The target is prefoldin subunit beta from Nitrososphaerota.

Target sequence: MSNQDVPPWLREQLERYEQLQQNLQSVLVQKQQIDLEIIEIGKALAELEKSTDDAKVYKSAGTVMVSSNKADVVKDLTESKDLSNTKLTVLGKQEERLKENIKEVQAKLDESMKRGAAGTNPQ

Starting minibinder sequence: ESLAARFAYIEALLIAAKTLRMPDKQAERVAKRAYRKYKKQGKLEDVTFKSFRKLFRKFRKILKAMA

This is the structural model for those sequences.
């Protein structure tokens, strides 16, 4: 990044802004992936609900499919869904903190650019 | 103020800083390319290129005066 001709205080704020934006994008991508996983888990649980309790069920293990049973798979999927929802909650809180930090950086930059244009020191 | 307006404000400033040593025509092309990218990403909502370019030119002028 070619910010080297700007005052150090401005460079620091622009670098912080870029880092916050990168972090926010990462959080949004992670949330989207988890949303898709929850949708797929929901589809699997809905299909399992239609089967009998002794139905033969297969689950993916890497490149192979392994035999299992309905009760175990429902338990595993329910636990995975609960974990995924917990991850979404944590990521949602992180998203809000990042948005607030971005607002703070903009406010500092707004203040500094007004003072710089008027010839006064930033505070 | 909308998230898109805050984004446009900071990105216009960032691009102005990155292009400070470039000739004006080259700097304008960088700003236009960045705007198009952000528009495609949905980050700009109702922010027009005209308003983005106005911010960019304002910041470029201010930063040149600081340099």
């Amino acid at each position: 990044m070619s910010n080297q001709d700007v005052p150090p205080w401005l460079r620091e704020q622009l670098e912080r802004y870029e880092q916050l934006q990168q972090n926010l994008q990462s959080v949004l991508v992670q949330k989207q992936q988890i949303d898709l996983e929850i949708i797929e888990i929901g589809k699997a649980l809905a299909e399992l609900e239609k089967s009998t309790d002794d139905a033969k069920v297969y689950k993916s293990a890497g490149t192979v499919m392994v035999s299992s049973n309905k009760a175990d798979v429902v338990k595993d999927l329910t636990e995975s869904k609960d974990l995924s929802n917990t991850k979404l909650t944590v990521l949602g809180k992180q998203e809000e903190r990042l948005k607030e930090n971005i607002k703070e950086v903009q406010a500092k930059l707004d203040e500094s650019m007004k003072r710089g244009a008027a010839g006064t020191n930033p505070q | 103020e909308s998230l898109a307006a805050r984004f446009a404000y900071i990105e216009a400033l960032l691009i102005a800083a990155k292009t400070l040593r470039m000739p004006d025509k080259q700097a304008e092309r960088v700003a236009k390319r960045a705007y198009r990218k952000y528009k495609k990403q949905g980050k700009l909502e109702d922010v027009t290129f005209k308003s983005f370019r106005k911010l960019f030119r304002k910041f470029r002028k201010i930063l040149k005066a600081m340099a």

All structures and outcomes described here were predicted by computation, not measured.

## Design 1: Lys18Val

Lys18Val, in the binder's first helix, ranked worse than the starting design, which served as the reference, the best design so far. The lysine had rested against target Met1 and formed a salt bridge with target Glu18. The variant could not be placed reliably on the target, so its contacts are unknown, but a short, uncharged valine cannot make that bridge.

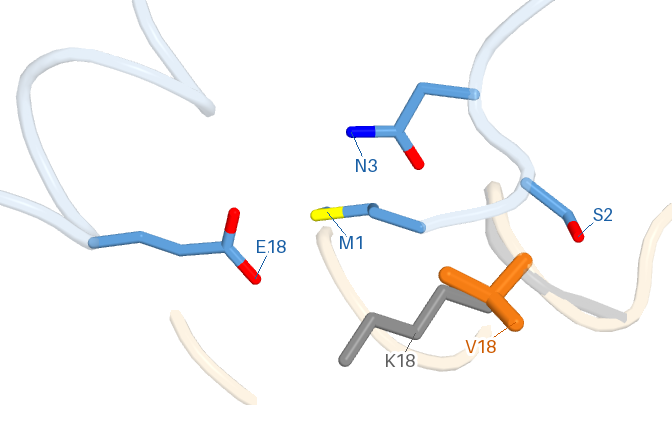
Lys18Val laid onto the reference pose, with the old side chain in gray, the new one in orange, and target Met1, Ser2, Asn3 and Glu18 in blue. In every panel, a dashed line is a polar contact in that particular model; the discussion ignores those that don't recur across predictions.

## Design 2: Phe59Arg

In the binder's third helix, Phe59Arg was predicted to weaken binding and was dropped. The phenylalanine ring had lain against target Met113, and no dependable arrangement emerged for the arginine variant. Bringing a charge next to a nonpolar methionine may have been costly, although this edit alone could not separate the arrival of the charge from the loss of the ring.

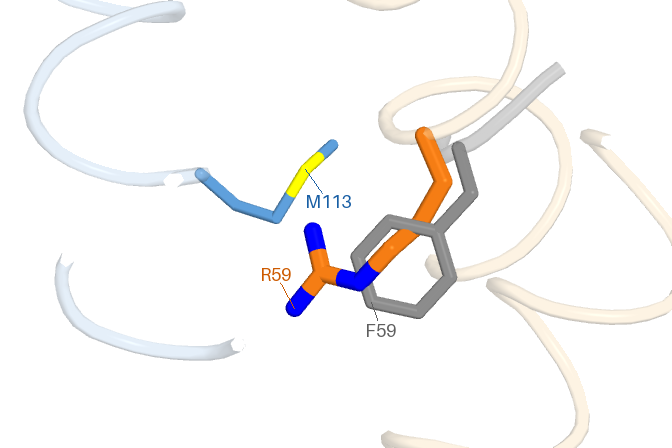
Binder edit Phe59Arg beside target Met113.

## Design 3: Met66Glu

Predicted affinity decreased with Met66Glu, near the end of the binder's third helix. In the reference, the methionine touched target Pro7, Trp9 and Gly116, a largely nonpolar group. The glutamate's position was uncertain, but a carboxylate would find little there to compensate for giving up its surrounding water. Methionine was retained.

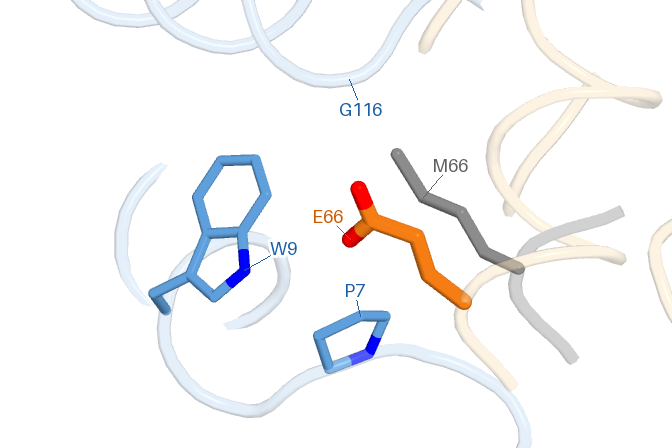
Met66Glu shown with target Pro7, Trp9 and Gly116.

## Design 4: Met66Val

Met66Val, at the same binder position, also ranked worse and was set aside. Valine is nonpolar, so hydrophobicity alone did not seem to satisfy this site. Short and branched close to the backbone, it may lack methionine's reach toward target Pro7, Trp9 and Gly116, though the modelled complex was too uncertain to confirm this.

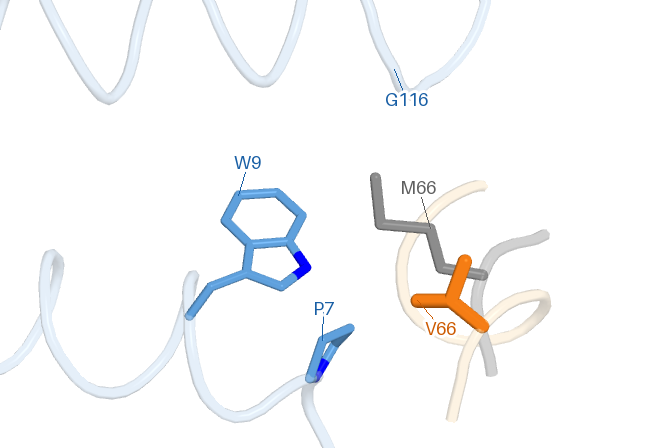
Met66Val near Pro7, Trp9 and Gly116 of the target.

## Design 5: Tyr9Asp

The modelled interaction got weaker with Tyr9Asp in the binder's first helix, and the reference stood. The tyrosine had leaned on target Asp110 and made a hydrogen bond to it. No trustworthy contacts could be assigned to the replacement, but it would put one negative charge near another, making repulsion a plausible cause.

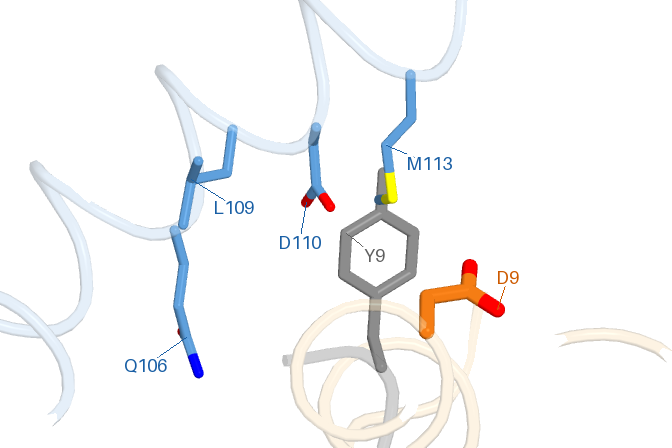
Tyr9Asp with target Gln106, Leu109, Asp110 and Met113.

## Design 6: Arg21Tyr

Arg21Tyr, in the loop after the binder's first helix, was predicted to destabilize the complex and was not kept. The arginine had packed against Asp5, in a loop near the target's N-terminus, and formed a salt bridge with it. How the variant would sit remained unresolved. Tyrosine offers bulk and a hydroxyl group but no positive charge, which suggests that the charge pairing mattered.

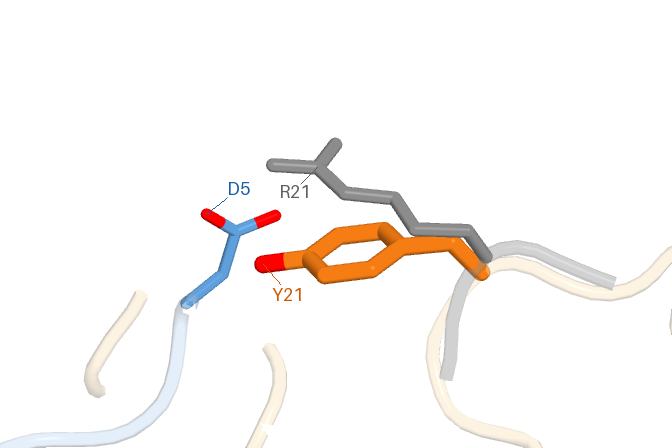
Binder edit Arg21Tyr next to target Asp5.

## Design 7: Lys18Thr

With Lys18Thr in the first helix, the binder ranked worse than the reference, so lysine stayed. This variant also lacked a reliable placement. Threonine is polar, yet like valine it is short and neutral. The two results together suggest that the position benefits from a long, positive side chain able to pair with target Glu18.

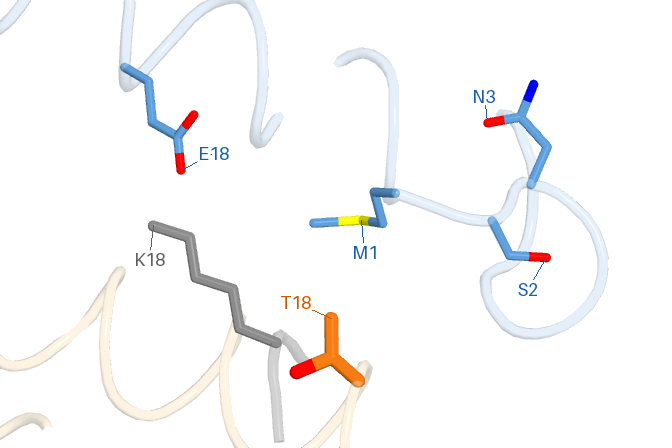
Lys18Thr with target Met1, Ser2, Asn3 and Glu18.

## Design 8: Ala17Pro

Ala17Pro, in the binder's first helix, was predicted to weaken binding greatly and was discarded. The alanine had only grazed target Ser2, Asn3, Val6 and Leu14, so lost contacts hardly explain the size of the effect, and the variant had no well-defined position on the target. Proline lacks the backbone NH needed for helical hydrogen bonding and may have distorted a helix that carries much of the interface.

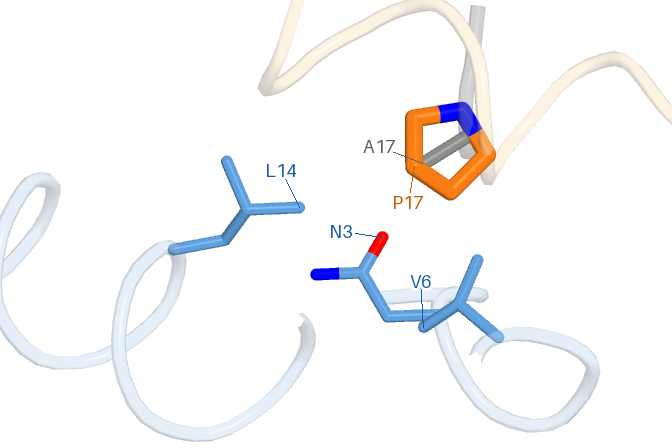
Ala17Pro superimposed on the reference pose, with target Asn3, Val6 and Leu14.

## Design 9: Met66His

Met66His lowered predicted affinity, leaving the starting design as the reference. The histidine's contacts at this third-helix site could not be established. Its ring is more polar and less flexible than a methionine side chain, and it may have been a poorer partner for the surface formed by target Pro7, Trp9 and Gly116.

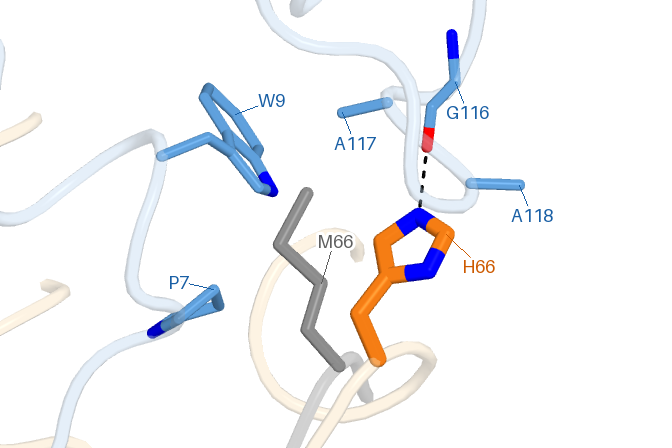
Met66His with target Pro7, Trp9, Gly116, Ala117 and Ala118.

## Design 10: Ile10Thr

Ile10Thr, in the binder's first helix, was predicted to strengthen binding greatly, and this design became the reference. The isoleucine had packed against target Tyr17, Gln106 and Leu109. Threonine kept the contacts with Tyr17 and Gln106, gave up Leu109, and added a hydrogen bond to Gln106.

Both side chains branch at the beta carbon, but threonine is smaller and carries a hydroxyl group. It probably suited this partly polar site because it preserved much of the packing while giving the glutamine's amide a partner.

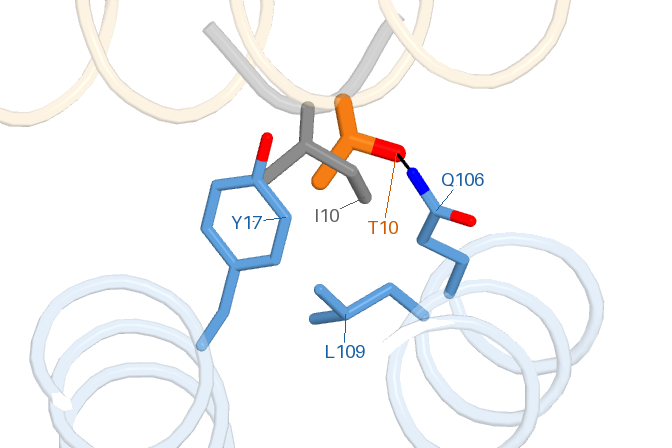
Ile10Thr among target Tyr17, Gln106 and Leu109.

## Design 11: Tyr9Leu

Tyr9Leu ranked about the same as the new reference and was not carried forward. From the binder's first helix, leucine still lay against target Asp110 but could not reproduce the tyrosine's hydrogen bond. That bond apparently contributed little on balance, as can happen when water competes well for the same polar groups.

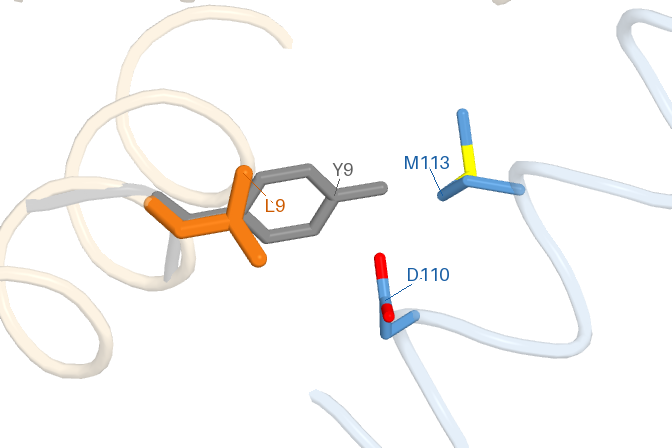
Tyr9Leu beside target Asp110 and Met113.

## Design 12: Glu11Arg

Predicted affinity fell sharply with Glu11Arg in the binder's first helix, and the edit was rejected. The glutamate had both packed against target Tyr17 and hydrogen-bonded to it, whereas the variant yielded no credible binding geometry. A carboxylate can accept a hydrogen bond from a tyrosine hydroxyl, while arginine's side chain is a donor. Its greater length and reversed charge may also have contributed.

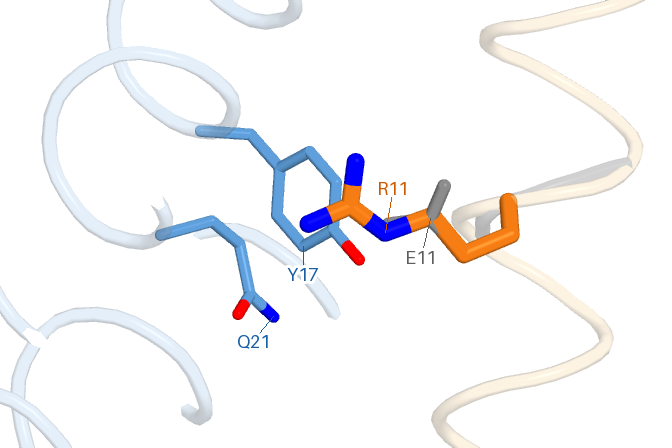
Glu11Arg laid onto the reference pose, with target Tyr17 and Gln21.

## Design 13: Leu14Lys

The binder edit Leu14Lys ranked far worse, so the reference was unchanged. This first-helix leucine had nestled against the target's own Leu14 and Tyr17. The lysine could not be located with confidence, but burying its charged end against those side chains would be expensive, and turning it toward water would probably sacrifice packing.

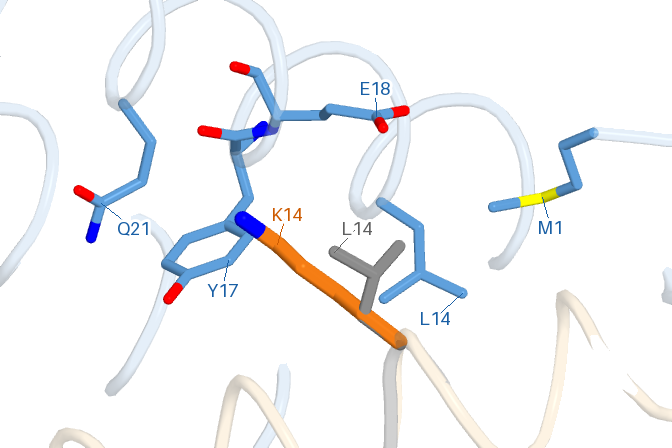
Binder edit Leu14Lys overlaid on the reference pose, with target Met1, Leu14, Tyr17, Glu18 and Gln21.

## Design 14: Leu13Thr

Leu13Thr, also in the binder's first helix, made the modelled interaction much weaker and was dropped. The leucine had contacted target Leu14, Leu109 and Met113, all hydrophobic. With no reliable structure for the variant, the likely explanation is that a smaller, polar side chain filled this patch poorly. Threonine had found a hydrogen-bonding partner at binder position 10, but these side chains offered nothing comparable.

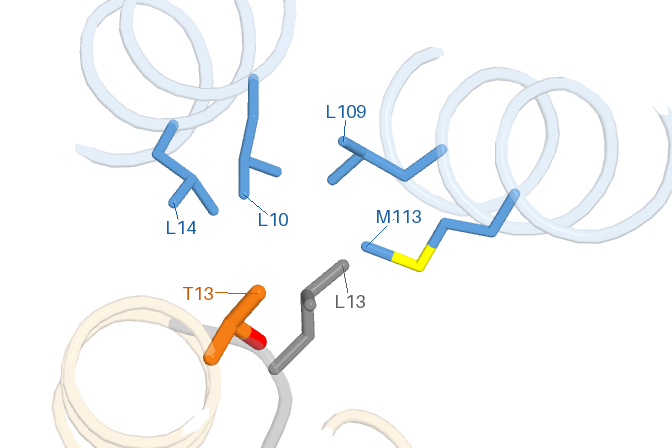
Leu13Thr with target Leu10, Leu14, Leu109 and Met113.

## Design 15: Leu3Glu

Predicted affinity increased with Leu3Glu, early in the binder's first helix, and the edit joined Ile10Thr in the reference. Neither leucine nor glutamate made a lasting contact with the target, although binder Arg6 now packed against target Lys103. Direct contacts therefore do not explain the gain. Glutamate near a helix's N-terminus can stabilize it and might have helped position Arg6, one turn away, but this is conjecture.

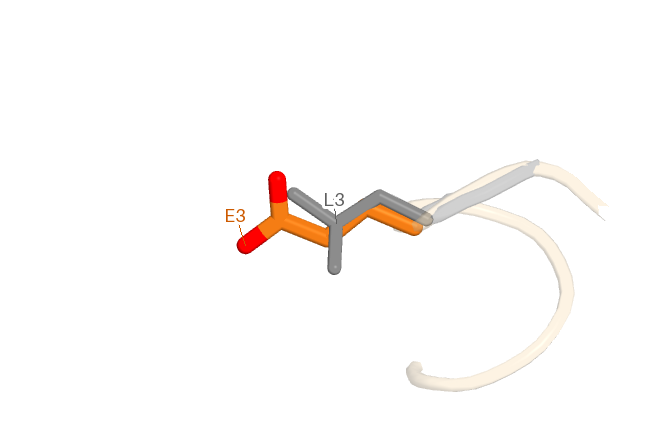
Leu3Glu on the binder, with no target residue near enough to be drawn.

## Design 16: Phe59Gly

Phe59Gly, in the binder's third helix, left predicted affinity essentially unchanged and was not adopted. Glycine scarcely reached target Met113, where the ring had rested. Elsewhere, binder Leu63 gained contact with Met113, binder Ile62 met target Ala117, and binder Arg6 formed a backbone hydrogen bond with target Gln106.

These adjustments may have offset the missing ring. They also suggest that the earlier Phe59Arg result owed more to introducing arginine than to removing phenylalanine, though the references differed.

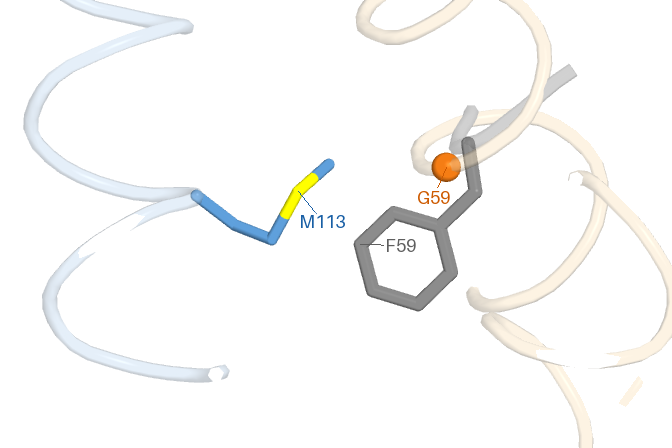
Binder edit Phe59Gly beside target Met113.

## Design 17: Met66Tyr

With Met66Tyr, the modelled interaction was about as strong as before, and methionine stayed. In the current reference, this third-helix binder residue packed only against target Pro7, and tyrosine did the same. An aromatic face can sit well against proline, so tyrosine may have supplied a combination of reach and nonpolar surface that glutamate, valine and histidine lacked. Those edits were made in the starting design, however, which limits the comparison.

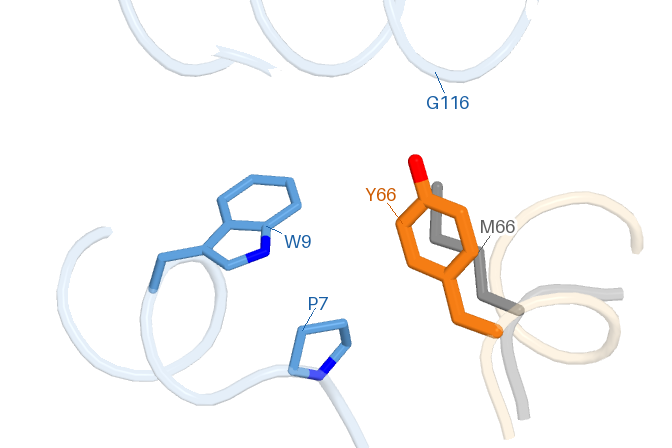
Met66Tyr with target Pro7, Trp9 and Gly116.

## Design 18: Tyr9Lys

Tyr9Lys, in the binder's first helix, was predicted to stabilize the complex and was carried into the reference. A salt bridge to target Asp110 replaced the tyrosine's hydrogen bond and packing. In the third helix, binder Ile62 exchanged target Met113 for Gly116 and Ala117, while binder Leu63 picked up Met113.

Charge offers a consistent reading of this position: opposite Asp110, negative aspartate ranked worse, neutral leucine about the same, and positive lysine better. The repacking may have contributed as well.

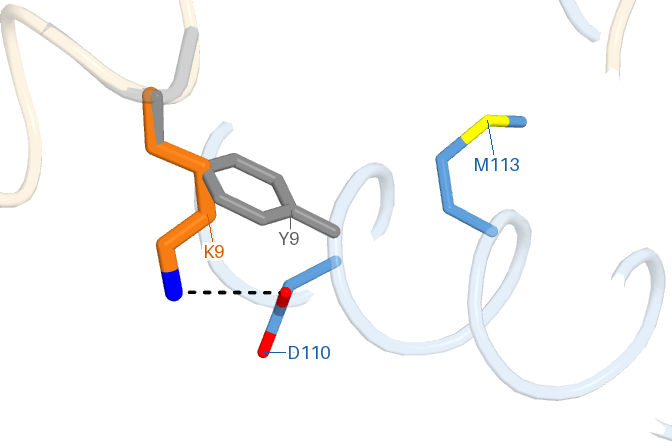
Tyr9Lys near target Asp110 and Met113.

## Design 19: Ala65Ser

Ala65Ser, in the binder's third helix, made no appreciable difference to the ranking and was not retained. Neither side chain touched the target consistently, so the added hydroxyl presumably had little to gain or disturb at the interface.

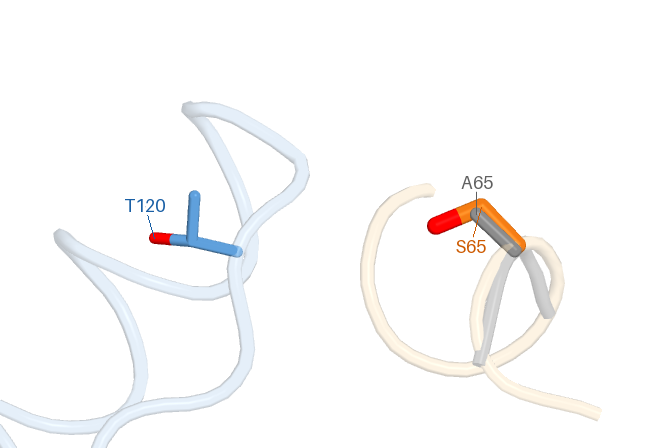
Ala65Ser shown with target Thr120.

## The best design

Design 18 was the best overall. It combined Leu3Glu, Tyr9Lys and Ile10Thr, ranked far better than the starting design, and had a confidently predicted interface.

Final sequence: ESEAARFAKTEALLIAAKTLRMPDKQAERVAKRAYRKYKKQGKLEDVTFKSFRKLFRKFRKILKAMA

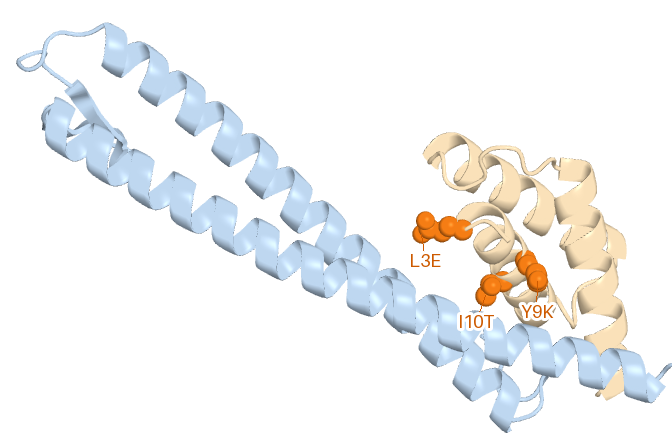
The whole final complex, with the target in pale blue, the binder in pale orange, and side chains that differ from the start as orange spheres.

## What this target wants from a binder

The predictions favor a first helix with a hydrophobic centre and well-matched polar residues around it. Binder Leu13 and Leu14 supplied that centre, together covering target Leu14, Tyr17, Leu109 and Met113. Beside them, the preferred residues were threonine at binder position 10, hydrogen-bonded to target Gln106, and glutamate at position 11, hydrogen-bonded to target Tyr17. Long, positive side chains were favored at binder positions 9, 18 and 21, opposite target Asp110, Glu18 and Asp5, respectively. Glutamate at binder position 3 helped without a steady contact of its own.

The third helix added nonpolar packing, with binder Phe59 and Leu63 on target Met113, Ile62 on target Gly116 and Ala117, and Met66 on target Pro7. Position 59 tolerated losing its ring, while position 66 did best with a large, mostly nonpolar side chain such as methionine or tyrosine.

The predictions argue most strongly against proline at binder position 17, arginine at 11, a small polar residue at 13 and lysine at 14. They also disfavor a negative charge at 9, removing the positive charge at 18 or 21, arginine at 59, and glutamate, valine or histidine at 66.